A phenylalanine on an exposed strand stands out at this site on juvenile hormone acid O-methyltransferase from Bombyx mori. Beside it runs a helix rich in lysine and arginine. A 63-residue minibinder was mutated against this surface, each variant being built on the running best and compared with it. All structures and all gains or losses in binding came from computation, and none was checked by experiment.

Target sequence: MNNADLYRKSNSLQKRDALRCLEEHANKIKWKKIGDRVIDLGCADGSVTDILKVYMPKNYGRLVGCDISEEMVKYANKHHGFGRTSFRVLDIEGDLTADLKQGFDHVFSFYTLHWIRDQERAFRNIFNLLGDEGDCLLLFLGHTPIFDVYRTLSHTEKWHSWLEHVDRFISPYHDNEDPEKEVKKIMERVGFSNIEVQCKTLFYVYDDLDVLKKSVAAINPFNIPKDILEDFLEDYIDVVREMRLLDRCNNNVGESVSIKFNYKVISVYARKLCLSLM

Starting binder sequence: MSKREEQLDDLAEQMLEAKRNGESDEAYDRLWNRVYKLIKDDEDPDDLFLEFVRMYKEKRDKQ

Folding the sequences together gives this model.
């Protein structure tokens, strides 16, 4: 993902679902009287980090957004990095620097964890970011037709070589019939307490094919050359048609097309309890 | 308050009403799509969206 401006204009689904998640679950967060230390994992352009800030007590101590993309972090700092909010580069599958360990009371992540291959390592890093009595609220994808389209394209002669390792970019929960159980098992092994996992089916409607193409381009993890990217997106739409995800409706001007995607979203709340004080 | 801000304020009220009445997730999501359409073409969509989130939360807190 190399274009923060495109993402900023094409992230309606992510913003909607983050707001919905915060409205439903932010009341579970154990906010301190003063000085909450908060981190947002996978902040992208920083716009969802600003939404998160609305749900934090005004007397919070620190808000850190992080992303693996240096370009996104630079953008987020420029546009959203003010006061007690800052942004830094971080690979949640990597090693945490000493300054991050136990440095936060609350960990948030929206639509990031499904990109991660080593889920247990990611959850261990989340656990290690938390200080005693900290908690987390996480939202990420399970099954979604978007990933099925990539798989279909990866089997075509035209796109095979560009999508050779497609499964590395598909949610680790995409094919799992019980992702709630799998997430809970991982988090129990890591040592989380009070684990609440919910997998819901949601839907999103794209007004037209151009909106869908821009949204796909914005999150495309593959190195498709610029000169053939439009061809790729058109073939993507053809697969969407073959999967019968298009709804047609007539109007006074003519036939219009909207695209309805039904997808699974996984929400997680959990705590890190201090066992030494029990 | 601008015409667009008035529309967003009305949509926030409708979304809270839908949630309060136990309407489906689909009804809520359709209202969200209308919010997005108003915001995406603004000259500063991030600021306008954040203003909407504050409107929504303020209304919810008053319930």
């Amino acid at each position: 993902m190399n274009n923060a401006d495109l993402y900023r204009k094409s992230n309606s689904l992510q913003k909607r679902d983050a707001l919905r998640c915060l409205e439903e679950h932010a009341n579970k967060i154990k906010w301190k009287k003063i000085g909450d230390r908060v981190i947002d994992l996978g902040c992208a352009d920083g716009s969802v980090t600003d939404i998160l800030k609305v749900y934090m007590p005004k007397n919070y101590g620190r808000l850190v957004g992080c992303d693996i993309s240096e370009e996104m972090v630079k953008y987020a700092n420029k546009h959203h990095g003010f006061g007690r909010t800052s942004f830094r580069v971080l690979d949640i599958e990597g090693d945490l620097t000493a300054d991050l360990k136990q440095g936060f009371d609350h960990v948030f992540s929206f639509y990031t964890l499904h990109w991660i291959r080593d889920q247990e390592r990611a959850f261990r890093n989340i656990f290690n970011l938390l200080g005693d009595e900290g908690d987390c609220l996480l939202l990420f994808l399970g099954h979604t037709p978007i990933f099925d389209v990539y798989r279909t394209l990866s089997h075509t002669e035209k796109w095979h070589s560009w999508l050779e390792h497609v499964d590395r970019f598909i949610s680790p929960y995409h094919d799992n019939e019980d992702p709630e159980k799998e997430v809970k098992k991982i988090m129990e092994r890591v040592g989380f307490s009070n684990i609440e996992v919910q997998c819901k089916t949601l839907f999103y409607v794209y007004d037209d094919l151009d909106v869908l193409k821009k949204s796909v381009a914005a999150i495309n993890p593959f190195n498709i050359p610029k000169d053939i990217l439009e061809d790729f997106l058109e073939d993507y739409i053809d697969v969407v048609r073959e999967m019968r995800l298009l709804d047609r409706c007539n109007n006074n001007v003519g036939e219009s097309v909207s695209i309805k995607f039904n997808y699974k979203v996984i929400s997680v709340y959990a705590r890190k309890l201090c066992l030494s004080l029990m | 308050m601008s015409k667009r801000e008035e529309q967003l304020d009305d949509l926030a009220e409708q979304m809270l009403e839908a949630k309060r009445n136990g309407e489906s997730d689909e009804a809520y999501d359709r209202l969200w799509n209308r919010v997005y359409k108003l915001i995406k073409d603004d000259e500063d969509p991030d600021d306008l969206f954040l203003e909407f989130v504050r409107m929504y939360k303020e209304k919810r807190d008053k319930q």

At the start, the binder's second helix placed Trp32 against target Arg16, while binder Asp29 paired with target Arg16 and Arg20 and touched the strand's Phe203. Its third helix covered target Leu19, Ile51 and Val54, flanked by salt bridges to target Lys15 and Glu23.

F49W, in the third helix, was predicted to be beneficial. Phenylalanine had rested against target Lys15 and Ile51. Tryptophan left Ile51, spread along target Ser12, Lys15, Arg16 and Leu19, and hydrogen-bonded to Ser12. An indole offers a broad face and an NH donor, which plausibly suited this mix of long side chains and a hydroxyl. Target Arg16 also exchanged its salt bridge with binder Asp29 for a hydrogen bond with binder Asn33, and binder Phe52 reached target Leu19. This variant became the running best.

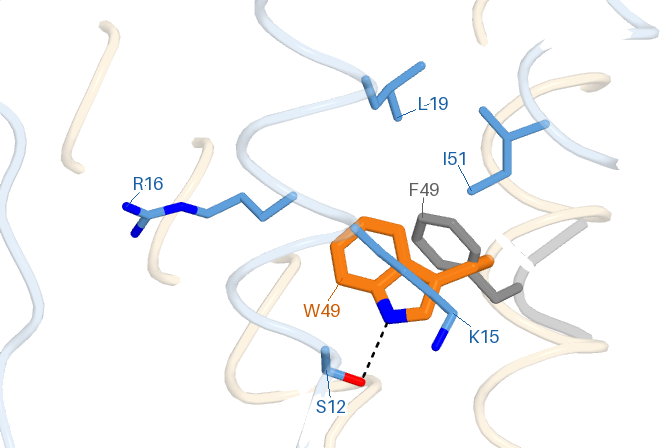
F49W with target Ser12, Lys15, Arg16, Leu19 and Ile51, showing the old side chain in gray, the new in orange and target residues in blue. In every panel, a dashed line is a polar contact in that particular model; some don't hold up in repeat predictions, and the text doesn't count them.

The second-helix pair D29S and N33W was predicted to be deleterious and was dropped. Ser29 replaced the salt bridge to target Arg20 with a hydrogen bond. Trp33 gave up the hydrogen bond to target Arg16 and lay on target Phe203, Tyr204 and Val205. The added packing may not have repaid the polar losses, though neither mutation was isolated.

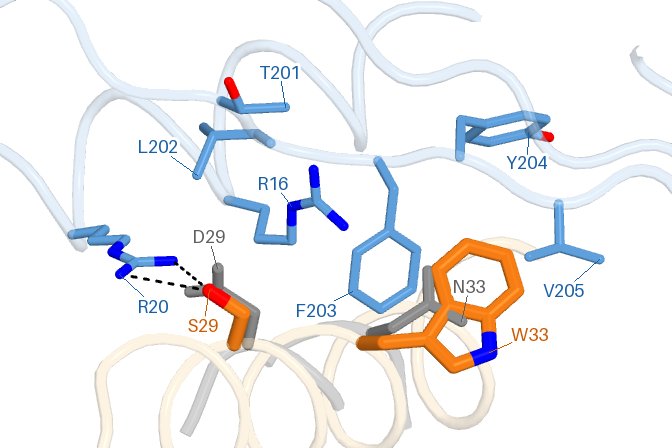
N33W and D29S near target Arg16, Arg20 and the strand around Phe203.

Combining N33W with F52Q was predicted to be severely damaging. The binder could not be placed reliably, so its new contacts were unknown. The mutations removed the side chains that had bonded to target Arg16 and covered target Leu19, and either loss could have mattered.

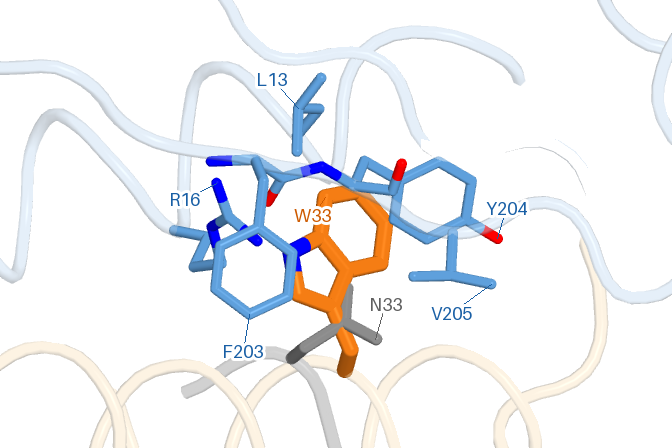
N33W laid onto the earlier design's pose, near target Leu13, Arg16, Phe203, Tyr204 and Val205.

For E43G, in a binder loop, the predicted effect was deleterious. Neither residue made lasting contact with the target, so the interface offered no explanation. Glycine may have loosened the loop leading into the third helix.

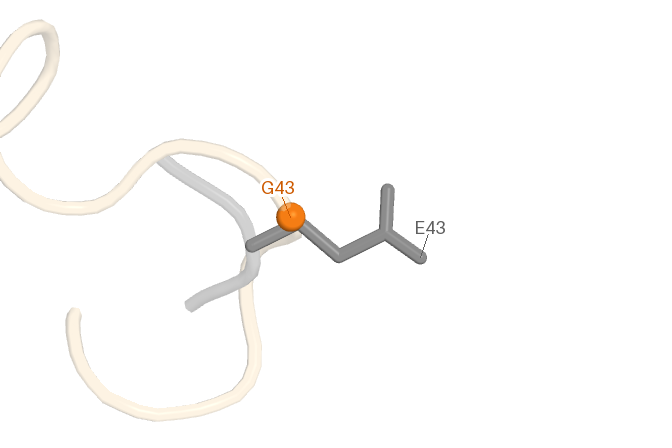
E43G, with no target residue near enough to be drawn.

Together, D25E, E26N and N33L were predicted to be strongly deleterious. Glu25 gained a salt bridge to target Arg20 and Asn26 touched target Phe203, but Leu33 traded the bond to target Arg16 for contact with target Val205. Binder Trp32, Trp49 and Val53 also lost their respective contacts with target Arg20, Leu19 and Tyr55, suggesting a poorer fit across both helices.

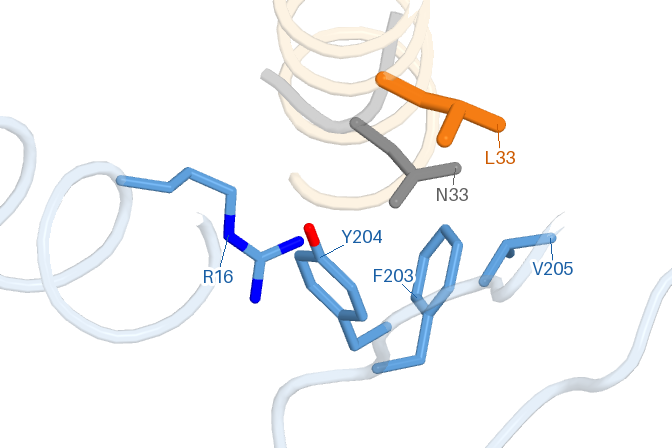
N33L among target Arg16, Phe203, Tyr204 and Val205.

D25E alone was predicted to be neutral. Aspartate had only grazed target Lys200, whereas the longer glutamate formed salt bridges with it and target Arg20. Exposed ion pairs often barely repay the cost of shedding water, which might explain the lack of gain. The running best still carried only F49W.

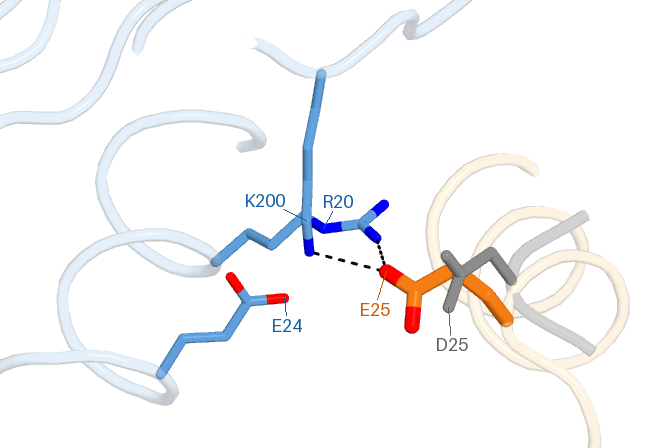
D25E with target Arg20, Glu24 and Lys200.

A variant carrying E26R, N33M and Y36W was predicted to be highly damaging. Arg26 reached target Phe203 and Asp247 but sat near the like charge of target Lys260. Met33 touched target Tyr204 instead of bonding to Arg16. Binder Tyr36 had nestled among target Ser12, Leu13, Arg16 and Tyr204, while tryptophan met only Lys9 and Ser12. Binder Trp49 lost its hold on that serine, perhaps through crowding, although the blame could not be assigned to one mutation.

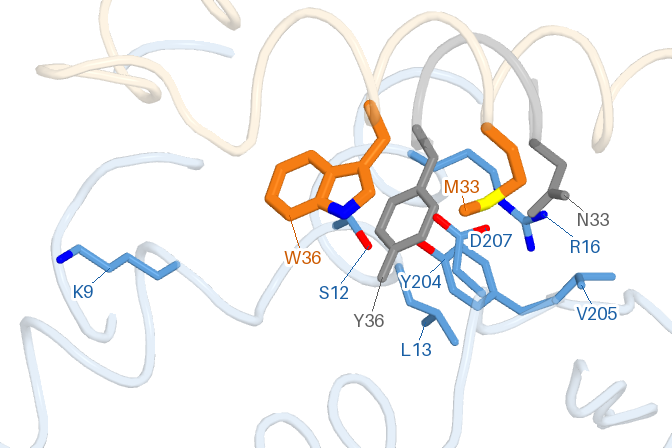
Y36W and N33M with target Lys9, Ser12, Leu13, Arg16 and Tyr204.

S2T, D29S and N33W were jointly predicted to be deleterious. Binder position 2 stayed out of the interface, but the pose shifted: Ser29 bonded to the backbone of target Val205, and Trp33 lay against target Val205, Tyr206, Asp207 and Val211. Despite new contacts elsewhere, binder Trp49 parted from target Ser12 and binder Trp32 from target Arg20. Accommodating a bulky ring at position 33 may have cost those interactions.

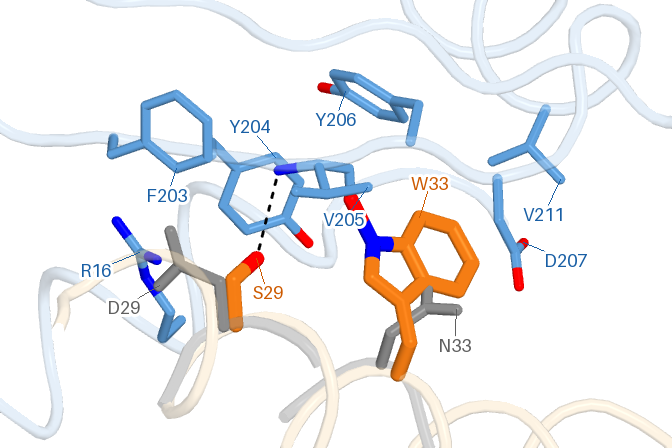
N33W and D29S, with the old binder laid onto the new pose, near target Arg16, Val205, Tyr206, Asp207 and Val211.

The prediction for N33K, K40S and F52K was strongly damaging. No dependable binding arrangement emerged, leaving only chemical inference. Lys33 would have brought positive charge toward target Arg16, and Lys52 would have put a charge where a ring had covered target Leu19. Binder Lys40 had merely brushed the target.

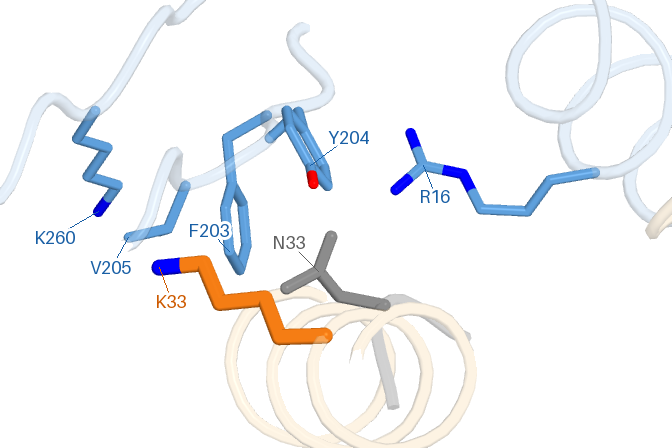
N33K laid onto the earlier design's pose, near target Arg16, Phe203, Tyr204, Val205 and Lys260.

D25E paired with Y56L was predicted to be advantageous. Glu25 again bridged to target Arg20 and Lys200. In the third helix, Tyr56 had leaned on target Glu23, and leucine kept that contact while reaching target Leu19. Binder Lys19 and Trp32 also gained contact with target Glu23, and binder Tyr28 with target Arg20. Since D25E alone had been neutral, the comparison pointed to Y56L, at least alongside Glu25; the smaller aliphatic side chain probably fitted better beside the target's leucine. Both mutations entered the running best.

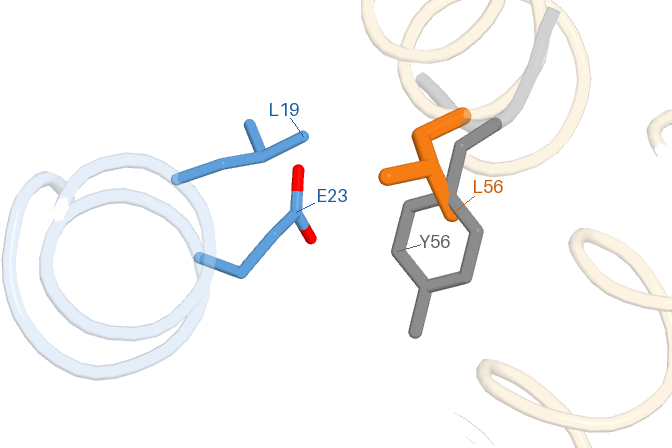
Y56L beside target Leu19 and Glu23.

N33D, D44E and L56I were predicted to be tolerated, without improvement, and were not kept. Asp33 touched target Phe203 but lacked the bond to target Arg16, and Ile56 lost target Leu19. In the loop, Glu44 gained a salt bridge to target Arg8, possibly offsetting those losses. The hydrogen bond from position 33 thus appeared dispensable in this combination.

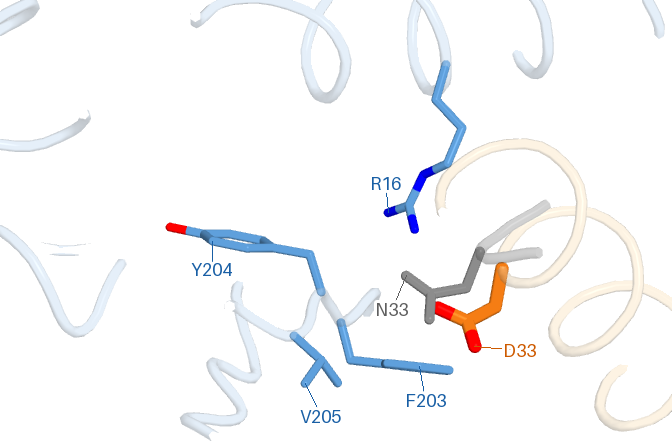
N33D with target Arg16, Phe203, Tyr204 and Val205.

The set K19R, D29S and V53A was predicted to be beneficial. From the first helix, Arg19 swapped a bond to the backbone of target Glu23 for a salt bridge with target Glu24, despite approaching the positive target Arg20 and Lys200. Ser29 held Arg20 by a hydrogen bond in place of a salt bridge. Ala53 kept target Leu19 and Val54 but released Ile51 and Tyr55. Binder Asn33 and Tyr36 gained hydrogen bonds to the backbone of target Phe203 and Val205, respectively, as Tyr36 left target Ser12 and Leu13. Smaller side chains may have let the binder settle toward the strand, but no single mutation could be credited. All three were carried forward.

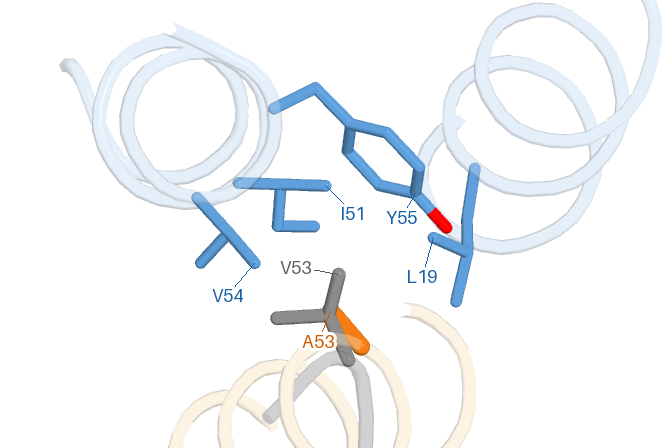
V53A facing target Leu19, Ile51, Val54 and Tyr55.

Introducing I39P, D44Q and A53I was predicted to be severely deleterious. Pro39 lost a faint contact with target Ser12, and neutral Gln44 gave up the salt bridge that Asp44 had by then formed with target Arg8. Ile53 regained target Tyr55, but binder Asn33 lost target Phe203 and binder Tyr36 lost target Arg16. Added bulk, lost charge or a loop constrained by proline could each have contributed.

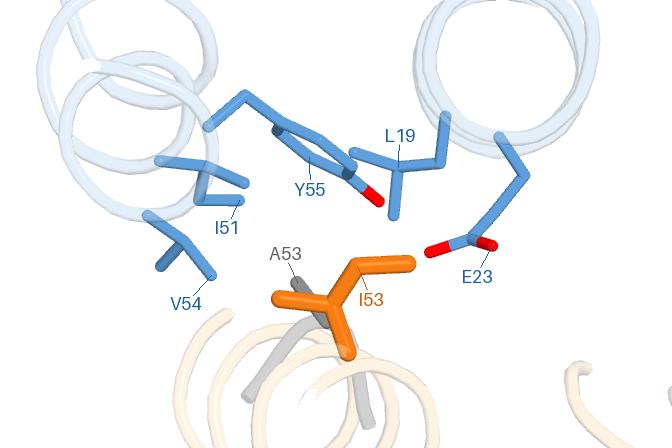
A53I with target Leu19, Glu23, Ile51, Val54 and Tyr55.

E26D, R30M and L50F came out neutral in the prediction and were left behind. Binder position 26 remained off the target, and position 30 still only skimmed target Phe203. Phe50 met the same target Asp50 and Ile51 as leucine had, so the larger ring apparently added little.

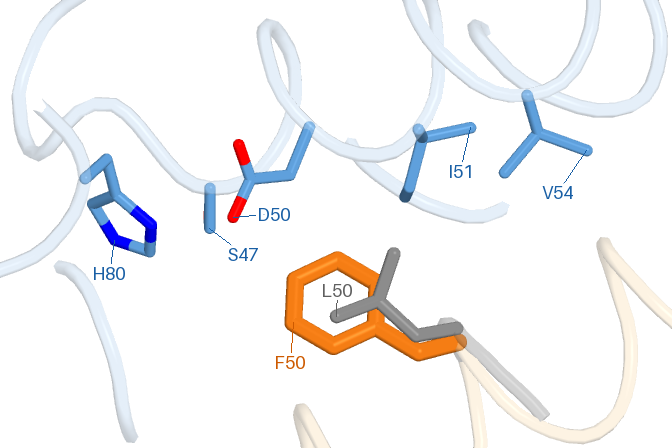
L50F near target Ser47, Asp50, Ile51, Val54 and His80.

The best design overall carried K19R, D25E, D29S, F49W, V53A and Y56L. It was predicted to be far better than the start, with a confidently modelled interface.

Final binder sequence: MSKREEQLDDLAEQMLEARRNGESEEAYSRLWNRVYKLIKDDEDPDDLWLEFARMLKEKRDKQ

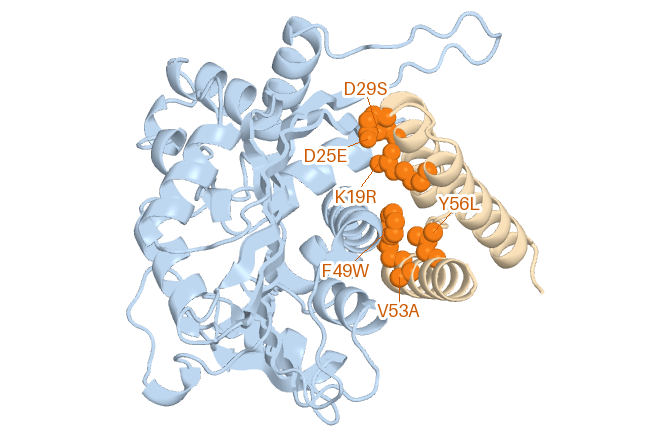
The whole final complex, with the target in pale blue, the binder in pale orange and side chains that differ from the start as orange spheres.

The predictions favored a binder that covered the target helix from Ser12 to Arg20 with aromatic side chains, notably Trp49 with its hydrogen bond, supported by Trp32 and Tyr36. Around target Leu19 they favored nonpolar residues that fitted together: binder Phe52, Leu56 and, in combination, a small Ala53. Toward the Phe203 strand, the preferred design used compact polar residues, binder Ser29 and Asn33, with backbone hydrogen bonds made by Asn33 and Tyr36. Complementary charges at binder positions 19, 25, 37, 44, 46 and 60 ringed the interface, although extra salt bridges did not guarantee a gain. The predictions disfavored glycine at binder position 43. They also went against every variant with tryptophan, leucine, methionine or lysine at 33, a polar residue at 52, tryptophan at 36, proline at 39 or isoleucine at 53, though these were only tried alongside other mutations.